# Mutations in a minibinder against a Caenorhabditis DUF38 protein

The target is a DUF38 domain-containing protein from Caenorhabditis.

Target sequence: MQLESTKDWDLYLDRCPDLGVGFARKFMDIDVNIRSSLNFGSVSNETIDDFIERMGDLKIFDRTDALVRFETNNPEKHMIMKKFERRQYSREHRFVMVVVSADIEASQYDNYLFG

Starting binder sequence: MSETEKLKKIAEKEALKFVKDVIEIIKEKGVPYYDFYVRGRQLINGFKFETIIEVKNGEIFKVEVYKLN

The predicted pose of the binder on its target:
Amino acid sequence: MQLESTKDWDLYLDRCPDLGVGFARKFMDIDVNIRSSLNFGSVSNETIDDFIERMGDLKIFDRTDALVRFETNNPEKHMIMKKFERRQYSREHRFVMVVVSADIEASQYDNYLFG
Amino acid sequence: MSETEKLKKIAEKEALKFVKDVIEIIKEKGVPYYDFYVRGRQLINGFKFETIIEVKNGEIFKVEVYKLN
Repeated sequence: MQLESTKDWDLYLDRCPDLGVGFARKFMDIDVNIRSSLNFGSVSNETIDDFIERMGDLKIFDRTDALVRFETNNPEKHMIMKKFERRQYSREHRFVMVVVSADIEASQYDNYLFG
Repeated sequence: MSETEKLKKIAEKEALKFVKDVIEIIKEKGVPYYDFYVRGRQLINGFKFETIIEVKNGEIFKVEVYKLN
């Protein structure tokens, strides 16, 4: 008898003082499932560049002012992280980090980040 | 017990395992406990489940499992 299943996980934190660096490093190590994600807020003007600096030695495959795509320890998986603009009536920026296939095209990023 | 209830318990168990892993990560890094929640979306044998688990101060506070179809 076969039990068929698929799953993804969303982790939501109000704040993450290290810009998610600790979780990013852990997700790179423990090979979490594609579409697994972390969502957190920040009230400061921290940027994607600040995240990249704090990560240190990081192999980057794509980068803009608001987005970075980088390696994991699994060559078939990458992570993308995007900074979202503050919503009306919010004092905080939201950051979303999601595990994706190493094969995705940039046109697919929003399918993972919003999905 | 119905099949739906059996699969619901499986969905809950898998979500709790993931939350436990997250808590272990927090503890291993020496980071102060944070309040957080996890939303899992699972498709098991054609049944869709959504599980919401809230954690407060390193302890599971609430577990809710919903069948979506």

All structures and binding effects described here are predicted by computation; none has been measured in a laboratory.

## 1. Ala15 to Thr and Tyr37 to Phe

In the binder's first helix, Ala15 rests against target Trp9, while Tyr37, in its first strand, packs and pairs backbones with target Tyr12. Predicted binding is essentially unchanged, so the starting sequence remains the working design. Thr15 and Phe37 keep these contacts, suggesting that the tyrosine hydroxyl adds little.

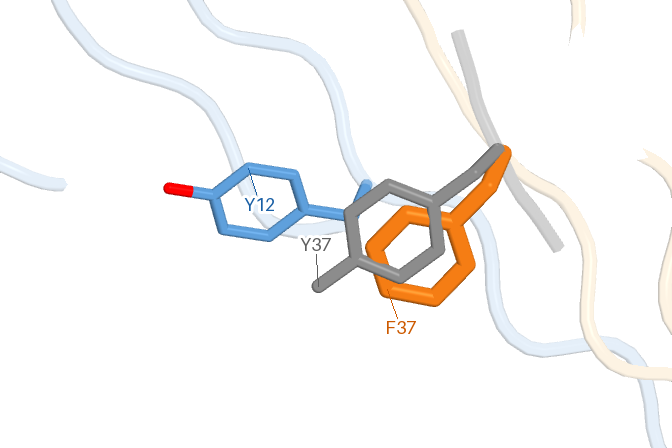
Tyr37 to Phe beside target Tyr12, with the old side chain in gray, the new one in orange and the target in blue. Dashes in these pictures mark polar contacts in a single prediction; the discussion ignores those that don't recur across predictions.

## 2. Glu14 to Arg and Phe18 to Tyr

On the binder helix, Glu14 forms a salt bridge with target Lys7, and Phe18 lies against target Trp9. The predicted effect is negative, and the mutant is dropped. No reliable bound arrangement emerges, so repulsion between the new arginine and target Lys7 is only a possible explanation.

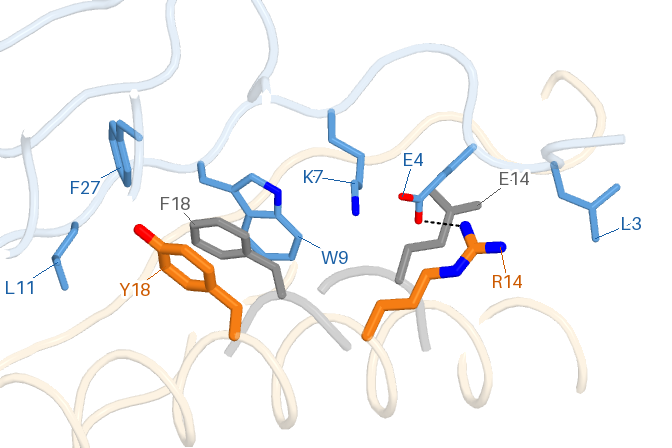
Glu14 to Arg and Phe18 to Tyr, with target Lys7, Trp9, Leu11 and Phe27.

## 3. Phe18 to Gln and Lys29 to Tyr

Binder Phe18 contacts target Trp9, and Lys29, farther along the helix, only grazes target Gly22. The mutant comes out about level in the prediction and is not kept. The binder shifts, leaving Gln18 in faint contact with target Asp8 and Trp9. Tyr29 lies against target Cys16, Pro17, Asp18 and Phe23 and hydrogen-bonds to that aspartate, which may offset the packing lost with the phenylalanine.

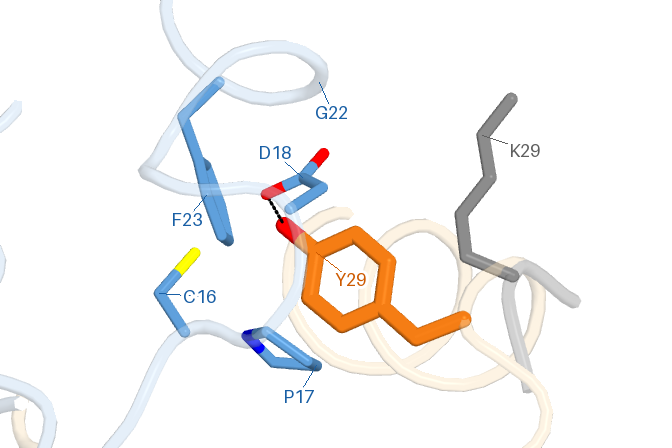
Lys29 to Tyr near target Cys16, Pro17, Asp18 and Phe23, with the old binder overlaid on the new pose.

## 4. Gln42 to Met and Ile44 to Phe

Toward the end of the binder's first strand, Gln42 touches target Lys7, and Ile44 touches target Leu3 and Ser5. Predicted binding is stronger, and this mutant becomes the working design. Met42 reaches target Trp9 as well as Lys7, Phe44 retains only target Ser5, and binder Arg41 gains packing against target Asp8. A flexible, nonpolar methionine against the indole ring plausibly helps, though neither mutation is tested alone.

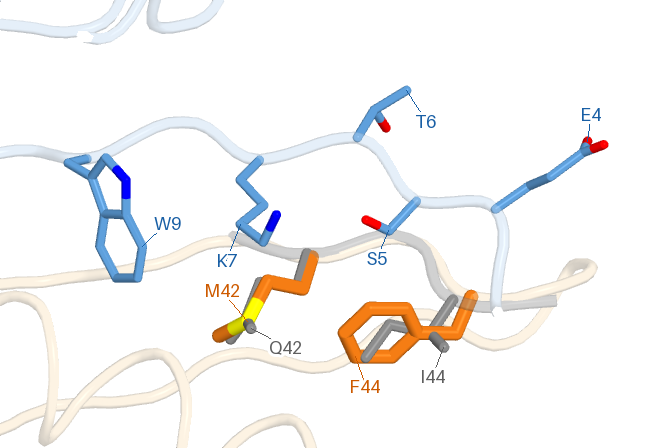
Gln42 to Met and Ile44 to Phe near target Ser5, Lys7 and Trp9, with the old binder overlaid on the new pose.

## 5. Val19 to Ala and Phe36 to Tyr

Val19 in the binder helix has no persistent target contact, whereas Phe36 in the strand sits against target Leu11 and Leu13. The mutant falls far behind in the prediction and is discarded. Ala19 also lacks a target partner, Tyr36 keeps only target Leu13, and binder Tyr37 loses its backbone hydrogen bond to target Tyr12. A hydroxyl may suit the leucine patch poorly, or the smaller alanine may loosen the binder's core.

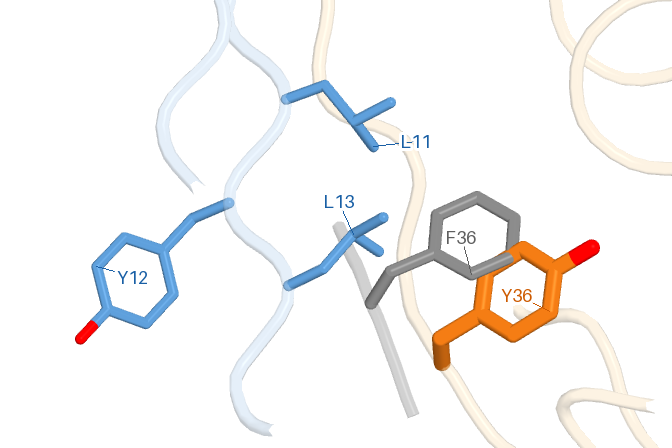
Phe36 to Tyr with target Leu11, Tyr12 and Leu13.

## 6. Glu14 to Ala and Leu43 to Phe

Binder Glu14 leans on target Lys7, and the strand residue Leu43 shares a backbone hydrogen bond with target Thr6. These mutations are predicted to destabilize the complex and are not kept. In a shifted pose, Ala14 merely brushes target Thr6 and Trp9, and Phe43 meets target Asp8 without the former backbone bond. Binder Phe18 gains contacts while Ala15, Val22 and Ile25 lose some, apparently an unfavorable exchange.

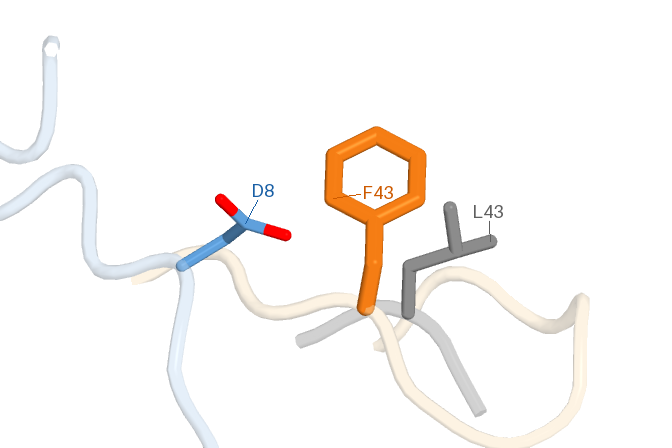
Leu43 to Phe beside target Asp8, with the old binder overlaid on the new pose.

## 7. Tyr37 to Met and Arg41 to Asp

Binder Tyr37 pairs with target Tyr12. Along the same strand, Arg41 pairs with target Asp8 and forms salt bridges to target Asp8 and Asp10. Predicted binding is weaker, so the working design stands. Met37 preserves the tyrosine's contacts, and Asp41 keeps its backbone bond but brings a negative charge close to target Asp8. Trading attraction for repulsion is the likely cost.

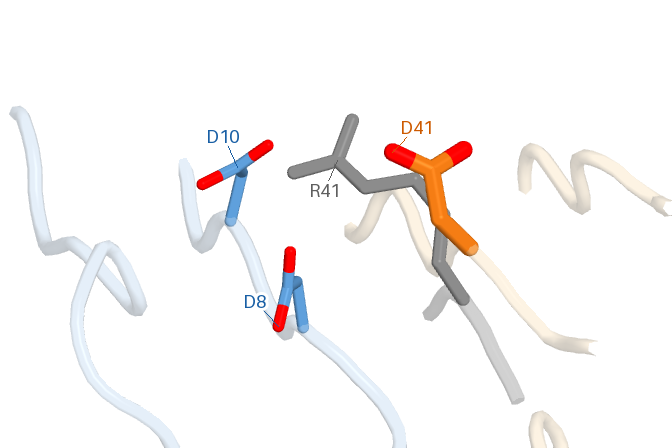
Arg41 to Asp with target Asp8 and Asp10.

## 8. Phe18 to Asn and Gly40 to Ala

In the working design, Phe18 nestles among target Trp9, Phe27 and Ile30, and the strand residue Gly40 skims target Asp8 and Trp9. The mutant comes out behind in the prediction and is set aside. Asn18 retains only target Trp9, Ala40 has no lasting contact, and the binder shifts, losing backbone bonds at Tyr37, Arg39 and Arg41. The added methyl may crowd the paired strands, compounding the loss of the ring.

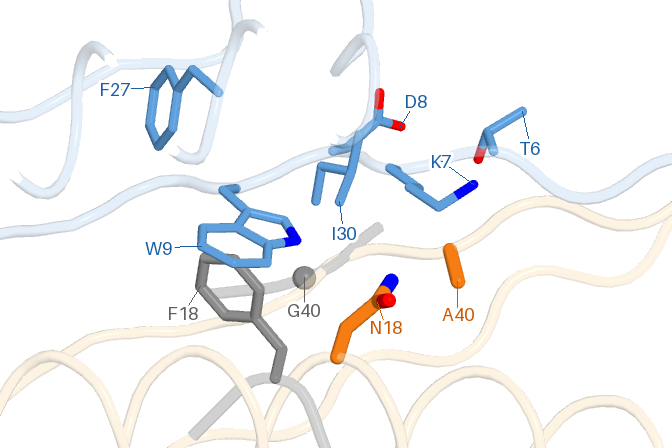
Phe18 to Asn and Gly40 to Ala, with target Asp8, Trp9, Phe27 and Ile30.

## 9. Lys29 to Asn and Arg39 to His

Binder Lys29 forms a salt bridge with target Asp18, and Arg39 makes both a salt bridge and a backbone bond with target Asp10. The predicted effect is neutral, leaving the working design unchanged. Asn29 still touches target Asp18, and His39 keeps the backbone bond. Both salt bridges disappear, which suggests that neither is essential here.

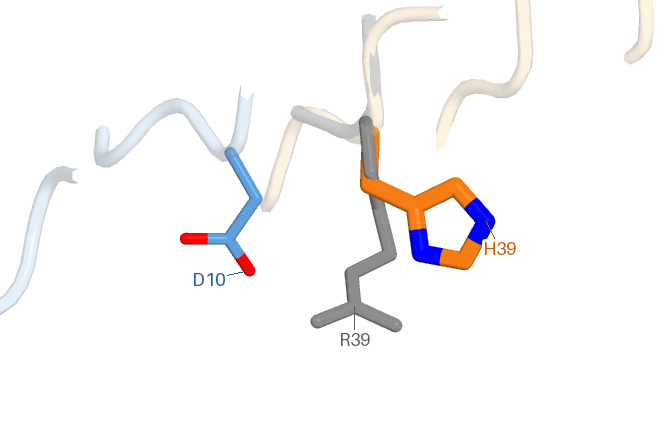
Arg39 to His beside target Asp10.

## 10. Lys29 to Asn and Leu43 to Pro

Binder Lys29 pairs its charge with target Asp18, while Leu43 bonds to the backbone of target Thr6. Predicted binding is far stronger, and the mutant becomes the working design. Asn29 stays against target Asp18, and Pro43, which has no amide hydrogen to donate, only lightly touches target Leu3 and Thr6. Binder Arg41 loses its salt bridge to target Asp8, Phe44 leaves target Ser5, and binder Asp35 approaches the like-charged target Asp14.

These contacts do not explain the gain. Proline may usefully stiffen the strand's end, since Asn29 brings no evident benefit in mutant 9, but neither mutation is isolated.

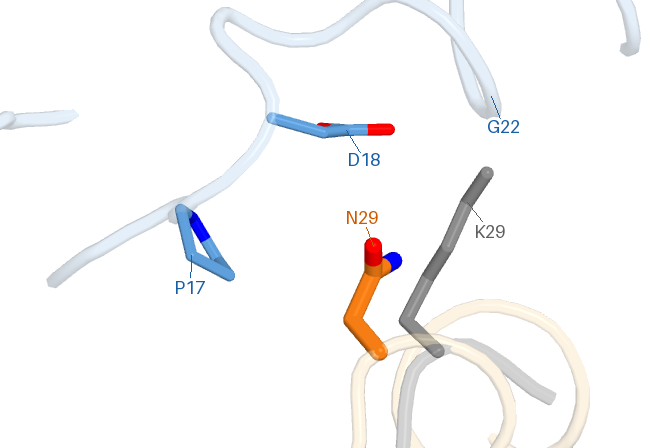
Lys29 to Asn with target Pro17, Asp18 and Gly22.

## 11. Phe44 to Ile and Val55 to Ala

Neither binder Phe44 nor Val55, in the second strand, holds a consistent target contact in the working design. The predicted effect is negative, and both mutations are dropped. Ile44 reaches target Leu3 and Ala55 stays out of contact, while binder Ile26 loses target Leu13. The cost may be indirect, arising from altered packing within the binder.

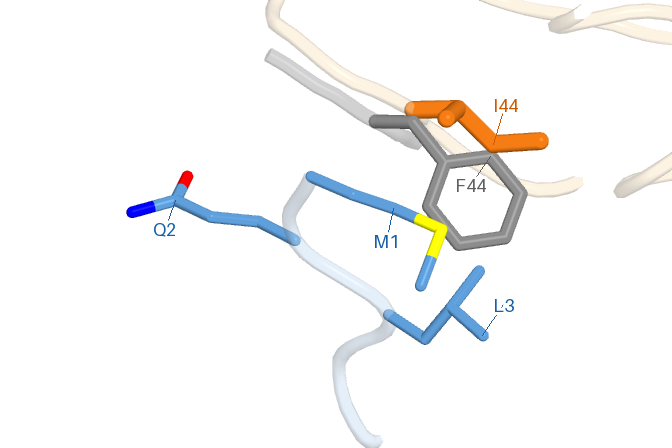
Phe44 to Ile with target Met1, Gln2 and Leu3.

## 12. Phe18 to Val and Asn29 to His

Binder Phe18 spans target Trp9, Phe27 and Ile30, and Asn29 touches target Asp18. Predicted binding is much weaker, so the working design is retained. His29 adds a contact with target Pro17, but Val18 reaches only target Trp9, and binder Glu14, Ile26 and Val31 lose contacts. A short, branched valine probably cannot bridge the target's strand and helix as the ring does.

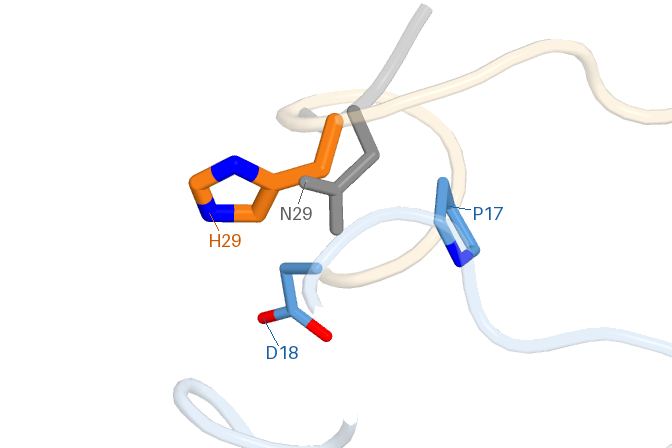
Asn29 to His with target Pro17 and Asp18.

## 13. Asp35 to Gln and Arg41 to His

On the binder strand, Asp35 pairs backbones with target Asp14 despite their like charges, and Arg41 pairs and packs with target Asp8. The prediction puts this mutant far behind, and it is rejected. Gln35 loses the backbone bond and only grazes target Leu13 and Asp14, while His41 keeps its bond but loses the packing. These losses seem to outweigh any relief from repulsion.

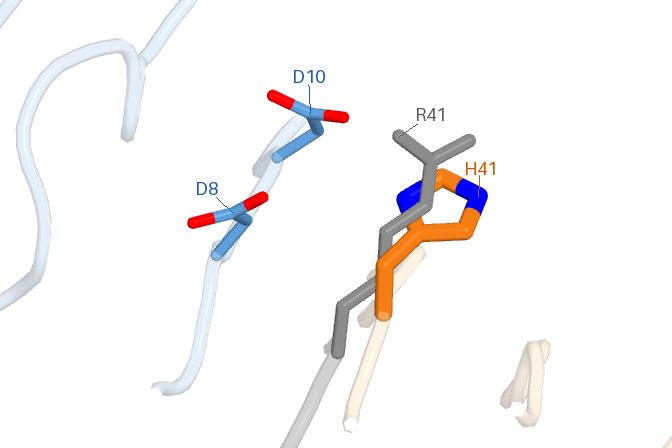
Arg41 to His with target Asp8 and Asp10.

## 14. Phe18 to Lys and Arg39 to Leu

Binder Phe18 covers target Trp9, Phe27 and Ile30, and Arg39 engages target Asp10 through both backbone and side chain. The mutations are predicted to destabilize the complex greatly and are not carried forward. The binder cannot be placed with confidence. Putting a charge into a nonpolar patch while removing a salt bridge is a plausible cause.

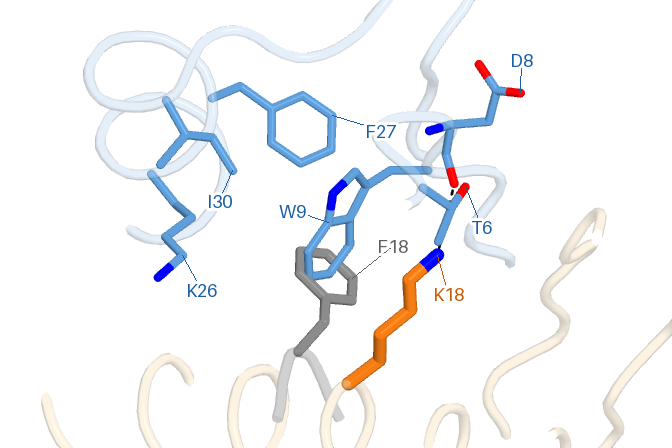
Phe18 to Lys with target Trp9, Lys26, Phe27 and Ile30.

## 15. Val38 to Ile and Arg41 to Gln

In the binder strand, Val38 contacts target Trp9, and Arg41 lies along target Asp8. The predicted effect is strongly negative, and the working design stays. Ile38 additionally reaches target Leu11, Gln41 keeps only its backbone bond, and binder Glu14, Val22 and Ile26 lose contacts as others form near the target's N-terminus. The bulkier isoleucine may displace the helix, and losing a positive charge near the target's aspartates may also matter.

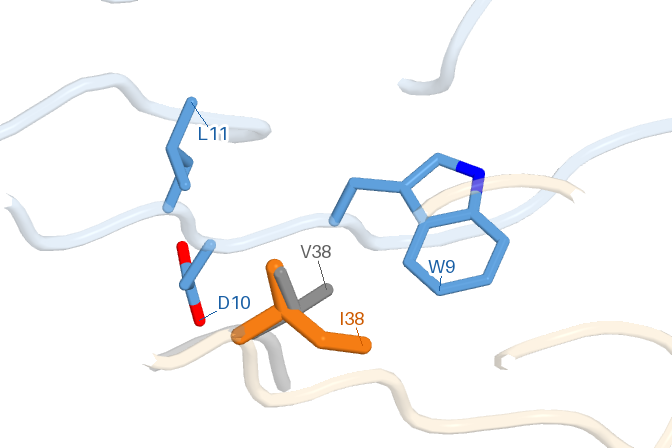
Val38 to Ile with target Trp9, Asp10 and Leu11.

## 16. Asn29 to Glu and Asp35 to Thr

Binder Asn29 rests on target Asp18, and Asp35 bonds to the backbone of target Asp14. Predicted binding weakens sharply, and the mutant is discarded. There is no dependable pose from which to read contacts, although a glutamate could be repelled by target Asp18.

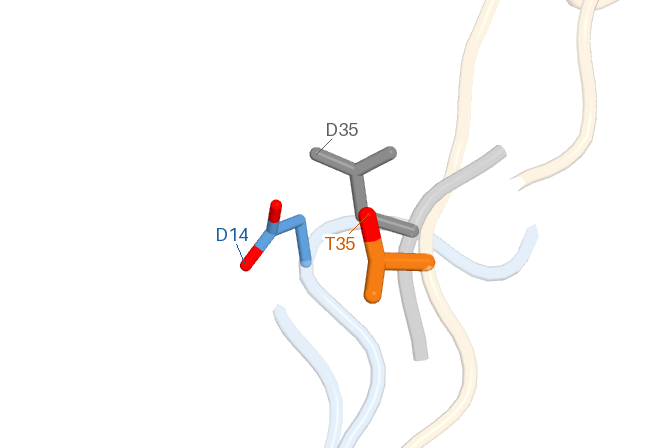
Asp35 to Thr beside target Asp14.

## 17. Val38 to Ala and Arg41 to Tyr

Binder Val38 touches target Trp9, while Arg41 pairs and packs with target Asp8. The mutant comes out far behind in the prediction and is not adopted. Ala38 and Tyr41 preserve these contacts, but binder Glu14 loses target Lys7 and Ile26 loses target Leu13 as contacts appear near the target's N-terminus. Reduced nonpolar bulk and the missing positive charge could both contribute.

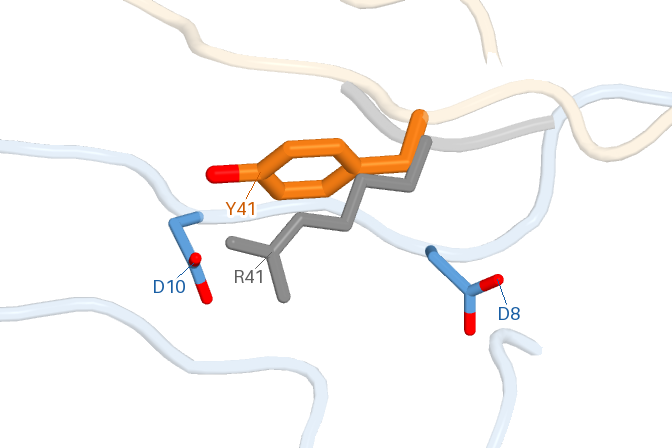
Arg41 to Tyr with target Asp8 and Asp10.

## The final design and what the predictions favor

The best design is mutant 10, which carries Lys29 to Asn, Gln42 to Met, Leu43 to Pro and Ile44 to Phe. Its predicted binding is far stronger than that of the starting design, and its interface is modelled with confidence.

Final binder sequence: MSETEKLKKIAEKEALKFVKDVIEIIKENGVPYYDFYVRGRMPFNGFKFETIIEVKNGEIFKVEVYKLN

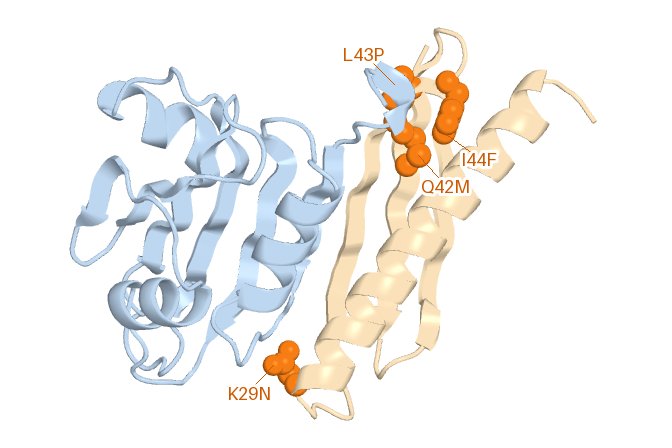
The final complex, with the target in pale blue, the binder in pale orange and the side chains that differ from the start as orange spheres.

The predictions favor a binder strand that pairs with the target's strand, with binder Asp35, Tyr37, Arg39 and Arg41 bonding to the backbones of target Asp14, Tyr12, Asp10 and Asp8, respectively. Phenylalanine is tolerated at binder position 37 and histidine at 39. Arginine appears preferable at 41, near the target's aspartates, since every replacement falls behind, although always alongside a second mutation.

They also favor nonpolar side chains over the target's hydrophobic face. Binder Ala15, Phe18, Val38 and Met42 surround target Trp9, while binder Val22, Ile25, Ile26 and Phe36 cover target Leu11, Leu13 and Phe23. Phenylalanine seems best at binder position 18, where the only replacement that breaks even is glutamine, accompanied by Tyr29 and a shifted pose. At the edges, binder Glu14 and Asp21 form salt bridges with target Lys7 and Lys26.

The predicted gains come as pairs, Met42 with Phe44 and Asn29 with Pro43. Judging from paired mutations, the features to avoid in the binder are acidic residues at 29 and 41, positive charges at 14 and 18, a hydroxyl at 36, a change of size at 38, and substitutions at 35 or 40 that may disturb strand pairing.